A nanobody against the probable chemoreceptor glutamine deamidase CheD of Pseudomonadaceae

The target is CheD, a probable chemoreceptor glutamine deamidase from Pseudomonadaceae; the binder is a nanobody, and each chain is numbered sequentially from its first residue.

Target sequence: MKGETAGAIAATRYFDPDFQLPAVKVLPGEFYATAEDQVLVAVLGSCIAVCLFDAQRGIGGMNHFLLPDPGPGSGMASAATHHGVRIMEQLSEDLLRLGARRHQLEAKVFGAGNLPHELLRHDTTLRTVEFIHSYLDTEGITLLAEDVMGAEARKVYVFPSSGKVLVKKFKSLHNDTILQRELEYMLYLKRGEALGPYDLFEE

Starting binder sequence: QVQLVETGGGLVQPGGSLRLSCTASGFTFSLASMTWYRQAPGKQRELVAVIWASTGSTNYTDSVRGRFTISRDNTKNMVYLQMNSLKPEDTAVYYCNVVSNNSWGQGTQVTVSS

Structure prediction before any mutation:
Amino acid sequence: MKGETAGAIAATRYFDPDFQLPAVKVLPGEFYATAEDQVLVAVLGSCIAVCLFDAQRGIGGMNHFLLPDPGPGSGMASAATHHGVRIMEQLSEDLLRLGARRHQLEAKVFGAGNLPHELLRHDTTLRTVEFIHSYLDTEGITLLAEDVMGAEARKVYVFPSSGKVLVKKFKSLHNDTILQRELEYMLYLKRGEALGPYDLFEE
Amino acid sequence: QVQLVETGGGLVQPGGSLRLSCTASGFTFSLASMTWYRQAPGKQRELVAVIWASTGSTNYTDSVRGRFTISRDNTKNMVYLQMNSLKPEDTAVYYCNVVSNNSWGQGTQVTVSS
Repeated sequence: MKGETAGAIAATRYFDPDFQLPAVKVLPGEFYATAEDQVLVAVLGSCIAVCLFDAQRGIGGMNHFLLPDPGPGSGMASAATHHGVRIMEQLSEDLLRLGARRHQLEAKVFGAGNLPHELLRHDTTLRTVEFIHSYLDTEGITLLAEDVMGAEARKVYVFPSSGKVLVKKFKSLHNDTILQRELEYMLYLKRGEALGPYDLFEE
Repeated sequence: QVQLVETGGGLVQPGGSLRLSCTASGFTFSLASMTWYRQAPGKQRELVAVIWASTGSTNYTDSVRGRFTISRDNTKNMVYLQMNSLKPEDTAVYYCNVVSNNSWGQGTQVTVSS
């Protein structure tokens, strides 16, 4: 069933004392767009974050996703490709609603680490990055920066008003929570249905 | 169907170089993102490098970044892996592939030893 696993708006908020800003956690399967002076935070194992910015207007956002498995006999019209397009359009539509201009959008892409997931297909991160590159090229969105692949997890801090992104890399052995959250997201995607939100925790 | 033929492997001393070649057919080559993987004995096959069809950009796994270069020639339906500063840890069978294809060629053996 195409489109049944569309992304959800990130809901977890806290105050980040290091940056002295409100922060929004963007969990696997979520996205968030804002014109406010905030930081968006994601921890990326095998998942990918696409950040989109209208730097002139100080509007930006981030998603956090993987493509689902394509299924038997899938091609360019696969459910996985349609899911990816919907995920990207959810983010861009919210940016446009906030006043961003489509031709002004620019991208930064992070994640796709080669972390050991028992249920993750060998090529899932590559298919997701390939999809993102193709989408950005087709939509005429300039890719300004990319830090993908490798064996380390990433924590990204995105500042939508400026387009700045800070990346901290760390060893996967200390990230059982990352793997668990990504596994839960992957199981959600395999069902092909909308389930309740992921289990959110503040600690 | 997709056919992938890897060549250019061999025995080389540490610090040496090799250039692998891959001939690909059975699909529209210029529209396909191409990869190199490797598999050492007793280990899982691991991604080494990718060259993206849409942008022509490249990405590498950490252990080969700065030493290996993936490239392609769309007029010859060829993808290459230039491997410099080879280490014993690079010893493996090397395979090329198309992103999302689950069939593999026979690969080409690279052995780095003194």

Every structure and every effect on binding described here was computed by a structure-prediction model scoring the interface; nothing was measured.

The first step combines three swaps in the binder, S33R/V99T/S100G, and the result is a poorer predicted binder than the starting design. In that parent, S33 in CDR1 hydrogen-bonds to the target's E130, while in CDR3 V99 lies against L126, R127 and E130 and S100 against R127. The model does not place the variant confidently, so its new contacts cannot be read. Threonine is more polar than valine, which may suit L126 less well, but with three swaps made together the loss cannot be pinned on any one. The starting design remains the parent.

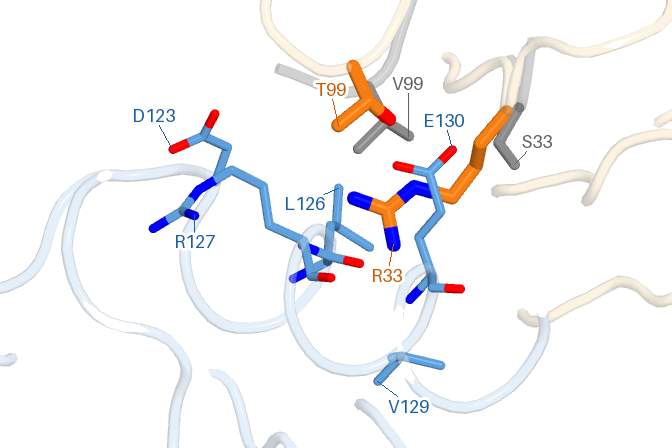
The swaps S33R and V99T, old side chains gray and new ones orange, laid onto the parent's pose beside target residues D123, L126, R127, V129 and E130 in blue. Here and below, any dashes link polar atoms that lie close in one sampled model; the text goes by what most predictions agree on, which may be fewer bonds.

The second step pairs S57P in CDR2 with S100T in CDR3. It is predicted to bind worse than the parent. S57 has only a marginal contact with the target's H133, and S100 rests on R127. No reliable pose comes back for the pair, and the parent's contacts alone do not explain the drop. Proline does restrict the backbone, which may matter in a loop, but the two effects cannot be separated. The parent stays as it was.

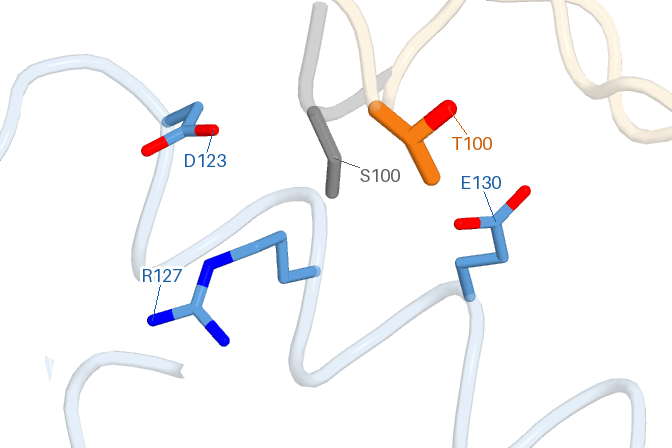
The swap S100T, laid onto the parent's pose, with target residues D123, R127 and E130.

The third step is a single swap, S33K, and it too is predicted to bind more weakly. On charge alone a lysine facing the target's E130 might look attractive. Yet the small serine already hydrogen-bonds to E130 and sits against it, and the model finds no trustworthy pose for the lysine. A likely reason is size: the longer side chain may not fit where serine does. S33 is retained.

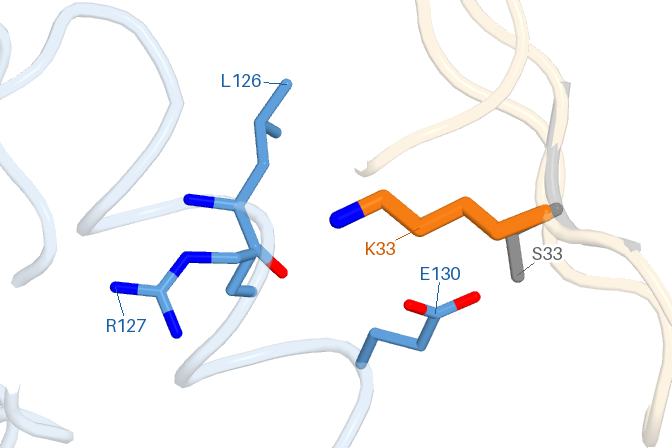
The swap S33K, laid onto the parent's pose, with target residues L126, R127 and E130.

The fourth step joins N59G in CDR2 to S100A and N102S in CDR3, and the predicted effect is damaging. In the parent, N59 hydrogen-bonds to the target's E146 and packs against M149, S100 touches R127, and N102 only grazes R121. Glycine has no side chain with which to keep the N59 contacts, a plausible part of the loss, though the share of each swap is unknown and the variant's pose is uncertain. The parent is again unchanged.

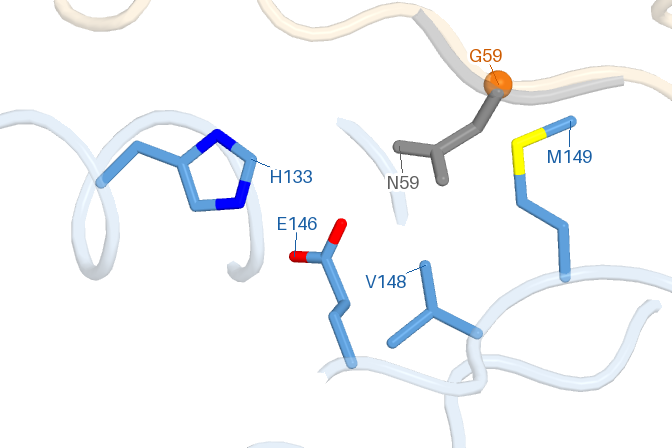
The swap N59G, laid onto the parent's pose, with target residues H133, E146, V148 and M149.

The fifth step enlarges two side chains, T55I in CDR2 and V99F in CDR3, and gives a poorer predicted binder. T55 lies against the target's H133, and V99 against L126, R127 and E130. Both new residues are greasier, but both are also bulkier, and crowding may outweigh the added hydrophobic surface. The variant has no dependable pose to confirm this, and neither swap is tested alone. The parent holds.

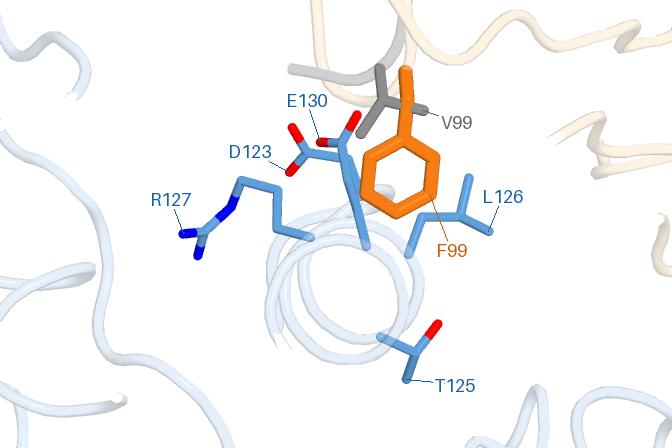
The swap V99F, laid onto the parent's pose, with target residues D123, T125, L126, R127 and E130.

The sixth step is N102D alone, in CDR3, and it is predicted to be advantageous. Asparagine had only a slight contact with the target's R121; aspartate forms a salt bridge with it. The new negative charge also lies near D123, which should be somewhat unfavorable, but the attraction to R121 probably outweighs it. As the only change, N102D earns the credit, and the design carrying it becomes the parent.

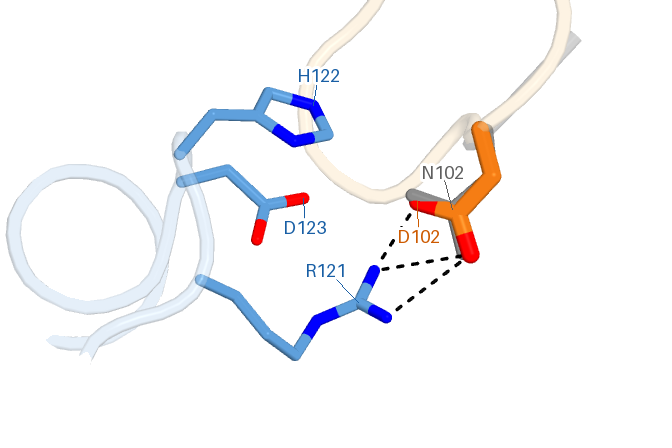
The swap N102D with target residues R121, H122 and D123.

The seventh step makes two neighboring CDR2 swaps, V50W/W52Q, and is predicted to bind far more weakly. V50 packs against the target's L126 and M149, and W52 covers L126, V129, E130 and H133. Glutamine is smaller than tryptophan and not aromatic, so it probably cannot replace that broad contact, while a tryptophan at 50 may be too large. Without a confident pose, the two contributions stay entangled. The parent keeps V50 and W52.

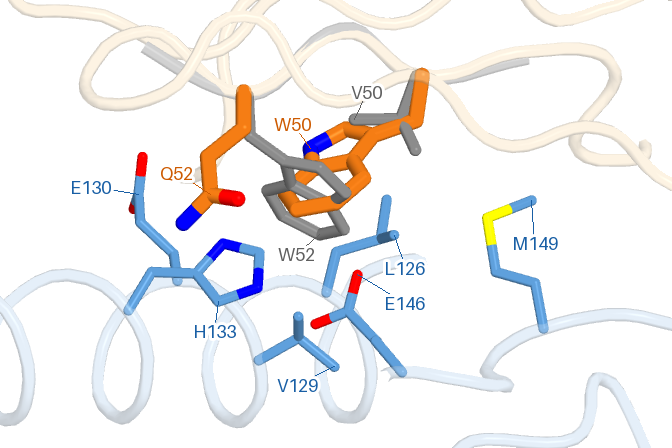
The swaps V50W and W52Q, laid onto the parent's pose, with target residues L126, V129, E130, H133, E146 and M149.

The eighth step, W52H/N59M, also works within CDR2 and is a much poorer predicted binder. Histidine is aromatic but smaller and more polar than tryptophan, and so probably covers less of the L126, V129, E130 and H133 surface. N59 packs on the target's M149 in the parent, and what methionine does there is unclear, because the variant is not placed with confidence. The swaps came as a pair, so the blame is shared. Nothing is carried forward.

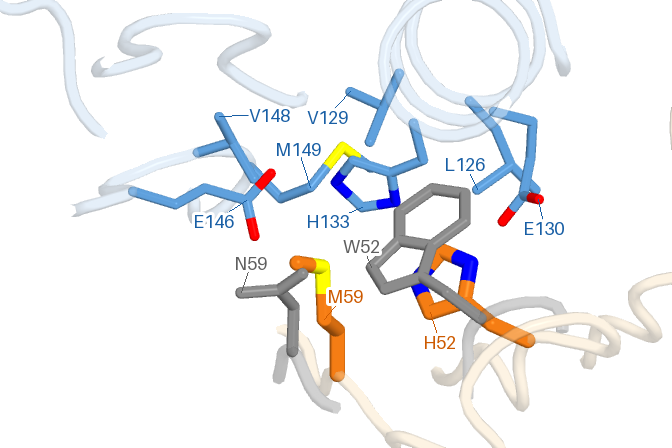
The swaps W52H and N59M with target residues L126, V129, E130, H133, E146, V148 and M149.

The ninth step brings together T55G, N59V and S100L, and the predicted loss is large. T55 packs against the target's H133, N59 against M149, and the backbone of S100 hydrogen-bonds to D123. Glycine takes away the T55 side chain, a probable cost, and leucine puts a bulky greasy group beside a charged residue. How much each matters cannot be told, since the new pose is unreliable. The parent stands.

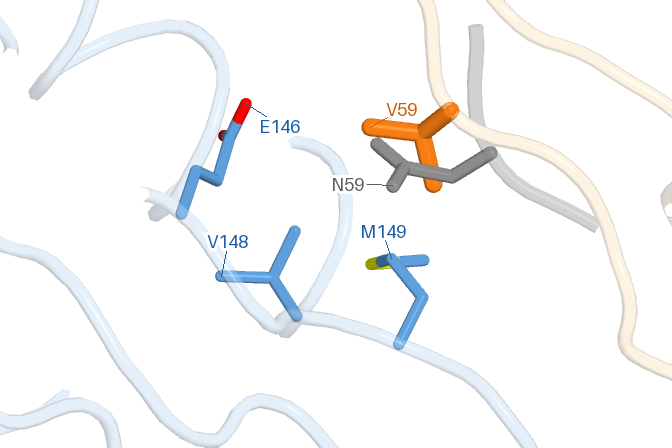
The swap N59V with target residues E146, V148 and M149.

The tenth step combines A32S in CDR1 with V99I and S100G in CDR3, and it is a better predicted binder. S32 gains a faint contact with the target's E130 where alanine had no steady one. I99 keeps the contacts of V99 with L126, R127 and E130, and G100 keeps the backbone hydrogen bond to D123. Elsewhere V50 loses its packing on L126. These small changes do not clearly explain the gain, which belongs to the trio. All three swaps enter the parent.

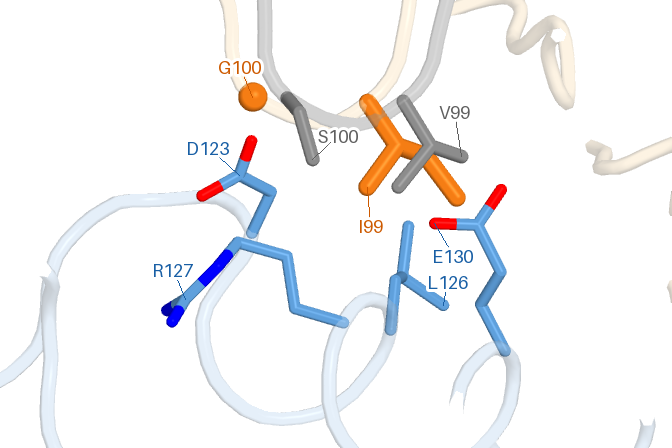
The swaps V99I and S100G with target residues D123, L126, R127 and E130.

The eleventh step, I99V, reverses one of those swaps by itself, and the prediction is essentially level with the parent. Valine still packs on the target's L126 and R127 but loses contact with E130. The two side chains are both nonpolar and close in size, which probably explains why either is tolerated. It also suggests that V99I contributed little to the previous gain. I99 stays in the parent.

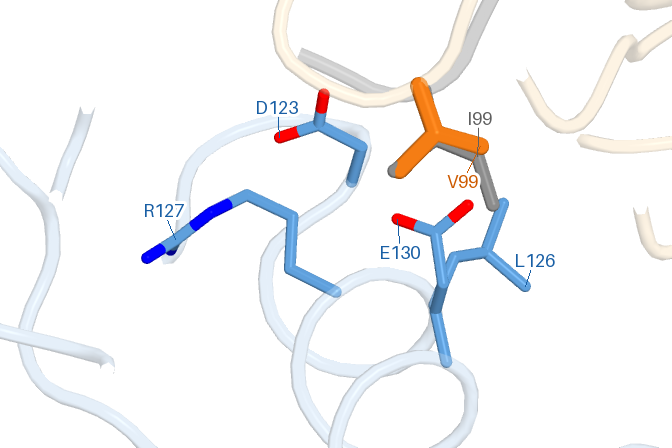
The swap I99V with target residues D123, L126, R127 and E130.

The twelfth step makes two CDR2 swaps, S54V/N59I, and is predicted to bind better. S54 packed on the target's H133; V54 does so too and reaches D137. I59 still packs on M149, as N59 did. There are losses as well: the hydrogen bond from Y37 to the backbone of H122 and the packing of L47 on M149. An unfavorable closeness between the binder's D62 and the target's E152, both acidic, also disappears. The larger V54 may help through added contact, but the pair shares the credit. Both swaps join the parent.

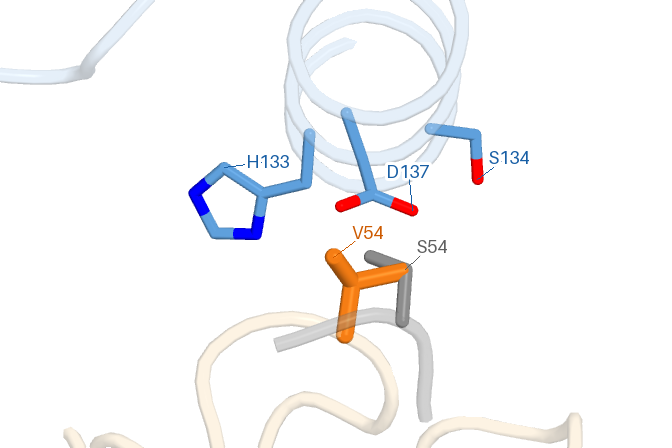
The swap S54V with target residues H133, S134 and D137.

The thirteenth step swaps W52Y and V54Y in CDR2 and D102K in CDR3, and the outcome is predicted to be severely damaging. In the parent, W52 spans the target's L126, V129, E130 and H133, V54 packs on H133 and D137, and D102 has its salt bridge with R121. Lysine reverses the charge at 102 and would tend to repel R121, a likely cost. The pose is too uncertain to divide the loss among the three. The parent is kept.

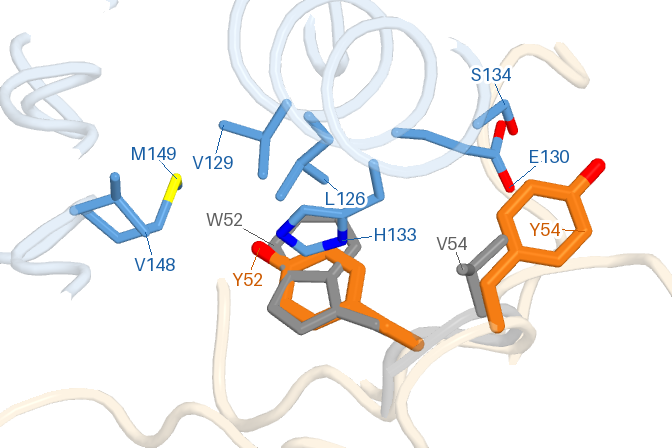
The swaps W52Y and V54Y, laid onto the parent's pose, with target residues L126, V129, E130, H133, S134, V148 and M149.

The fourteenth step, I59N/G100S, restores the original residues at two positions and is a better predicted binder. N59 packs on the target's M149 just as I59 did, and S100 keeps the backbone hydrogen bond to D123. The visible gain lies elsewhere: Y37, in the framework, recovers its hydrogen bond to the backbone of H122. That bond may account for some of the improvement, but which swap brings it back is not shown. Both are carried forward.

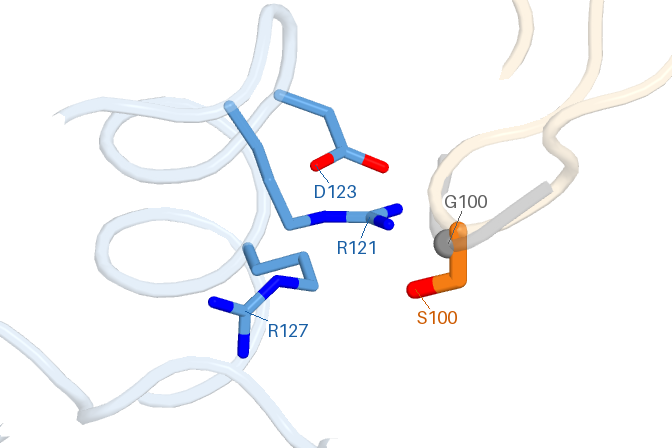
The swap G100S with target residues R121, D123 and R127.

The fifteenth step is S57K alone, in CDR2, and it is predicted to bind worse. S57 has marginal contacts with the target's H133 and E146; K57 has no steady contact at all. So the positive charge does not secure a partner in the acidic E146, perhaps because the long, flexible side chain stays in solvent. The lost contacts are slight, and they explain the result only in part. S57 remains.

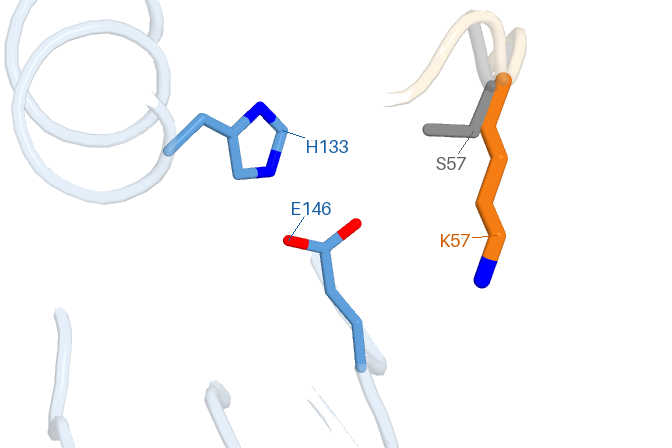
The swap S57K with target residues H133 and E146.

The sixteenth step, I99D, changes one CDR3 residue and is predicted to bind far more weakly. I99 packs on the target's L126, R127 and E130. Aspartate is smaller and charged, so it probably suits L126 poorly and is repelled by E130; the nearby R127 evidently does not compensate. The model gives no firm pose for it. The parent retains I99.

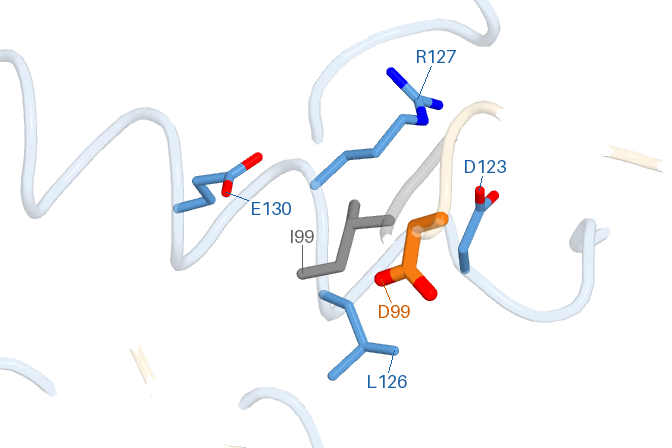
The swap I99D, laid onto the parent's pose, with target residues D123, L126, R127 and E130.

The seventeenth step pairs S33N in CDR1 with V54A in CDR2, and the variant is a far poorer predicted binder. N33 keeps a hydrogen bond to the target's E130 but loses the one made by the backbone of S33. A54 loses all the steady packing that V54 had on H133, S134 and D137, probably because alanine is too short. T55 also leaves H133, and I99 leaves E130. A new salt bridge from D62 to K169 and a backbone hydrogen bond from N101 to H122 do not make up for this. The two swaps share the loss, and the parent is unchanged.

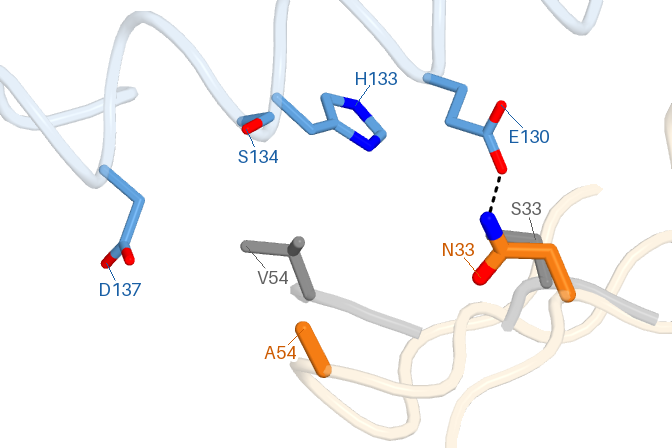
The swaps S33N and V54A with target residues E130, H133, S134 and D137.

The best design is therefore the parent from the fourteenth step. It differs from the starting design by A32S, S54V, V99I and N102D, and is predicted to bind far more tightly, with a confidently modelled interface.

Final binder sequence: QVQLVETGGGLVQPGGSLRLSCTASGFTFSLSSMTWYRQAPGKQRELVAVIWAVTGSTNYTDSVRGRFTISRDNTKNMVYLQMNSLKPEDTAVYYCNVISNDSWGQGTQVTVSS

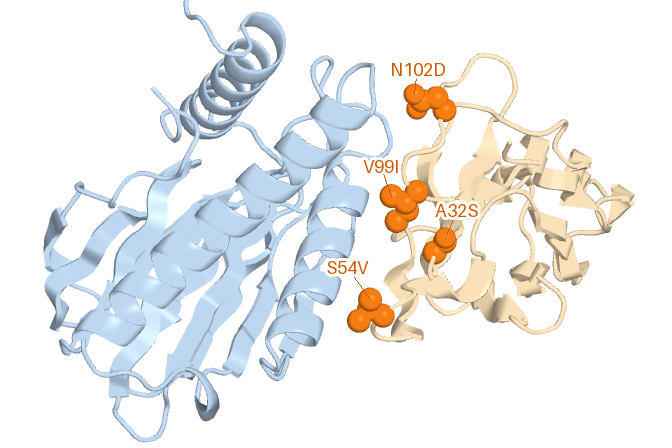
The whole final complex, target in pale blue and binder in pale orange, with the side chains that differ from the starting design as orange spheres.

Taken together, the predictions favor a binder that lays a nonpolar, partly aromatic surface on the target's helical stretch from L126 to D137 and places a few polar groups around it. W52 is the broadest contact, across L126, V129, E130 and H133. Glutamine, histidine and tyrosine there all came with large predicted losses, though always alongside other swaps, so keeping tryptophan is the safer choice. Position 99 wants a medium-sized nonpolar side chain: valine and isoleucine are about equal, aspartate is strongly disfavored, and threonine and phenylalanine appear only in poorer combinations. At 54, valine packs on H133, S134 and D137 and looks useful, while alanine and tyrosine both occur in much weaker variants.

Among the polar positions, 102 gives the clearest lesson: an acid there pairs with R121, and a lysine is best avoided. Position 33 favors a small serine beside E130; lysine alone is worse, and arginine and asparagine fare no better in combination, so opposite charge is not enough. S57 should not become lysine, and proline there is doubtful. At 59, asparagine is the sensible default, since glycine, valine and methionine all accompany losses and isoleucine was part of one gain before asparagine returned in another. Position 100 holds D123 through its backbone, with serine or glycine both compatible; alanine, threonine and leucine appear only in poorer combinations. Y37 is worth preserving for its contact with H122. Whether any of these designs binds in reality remains unknown.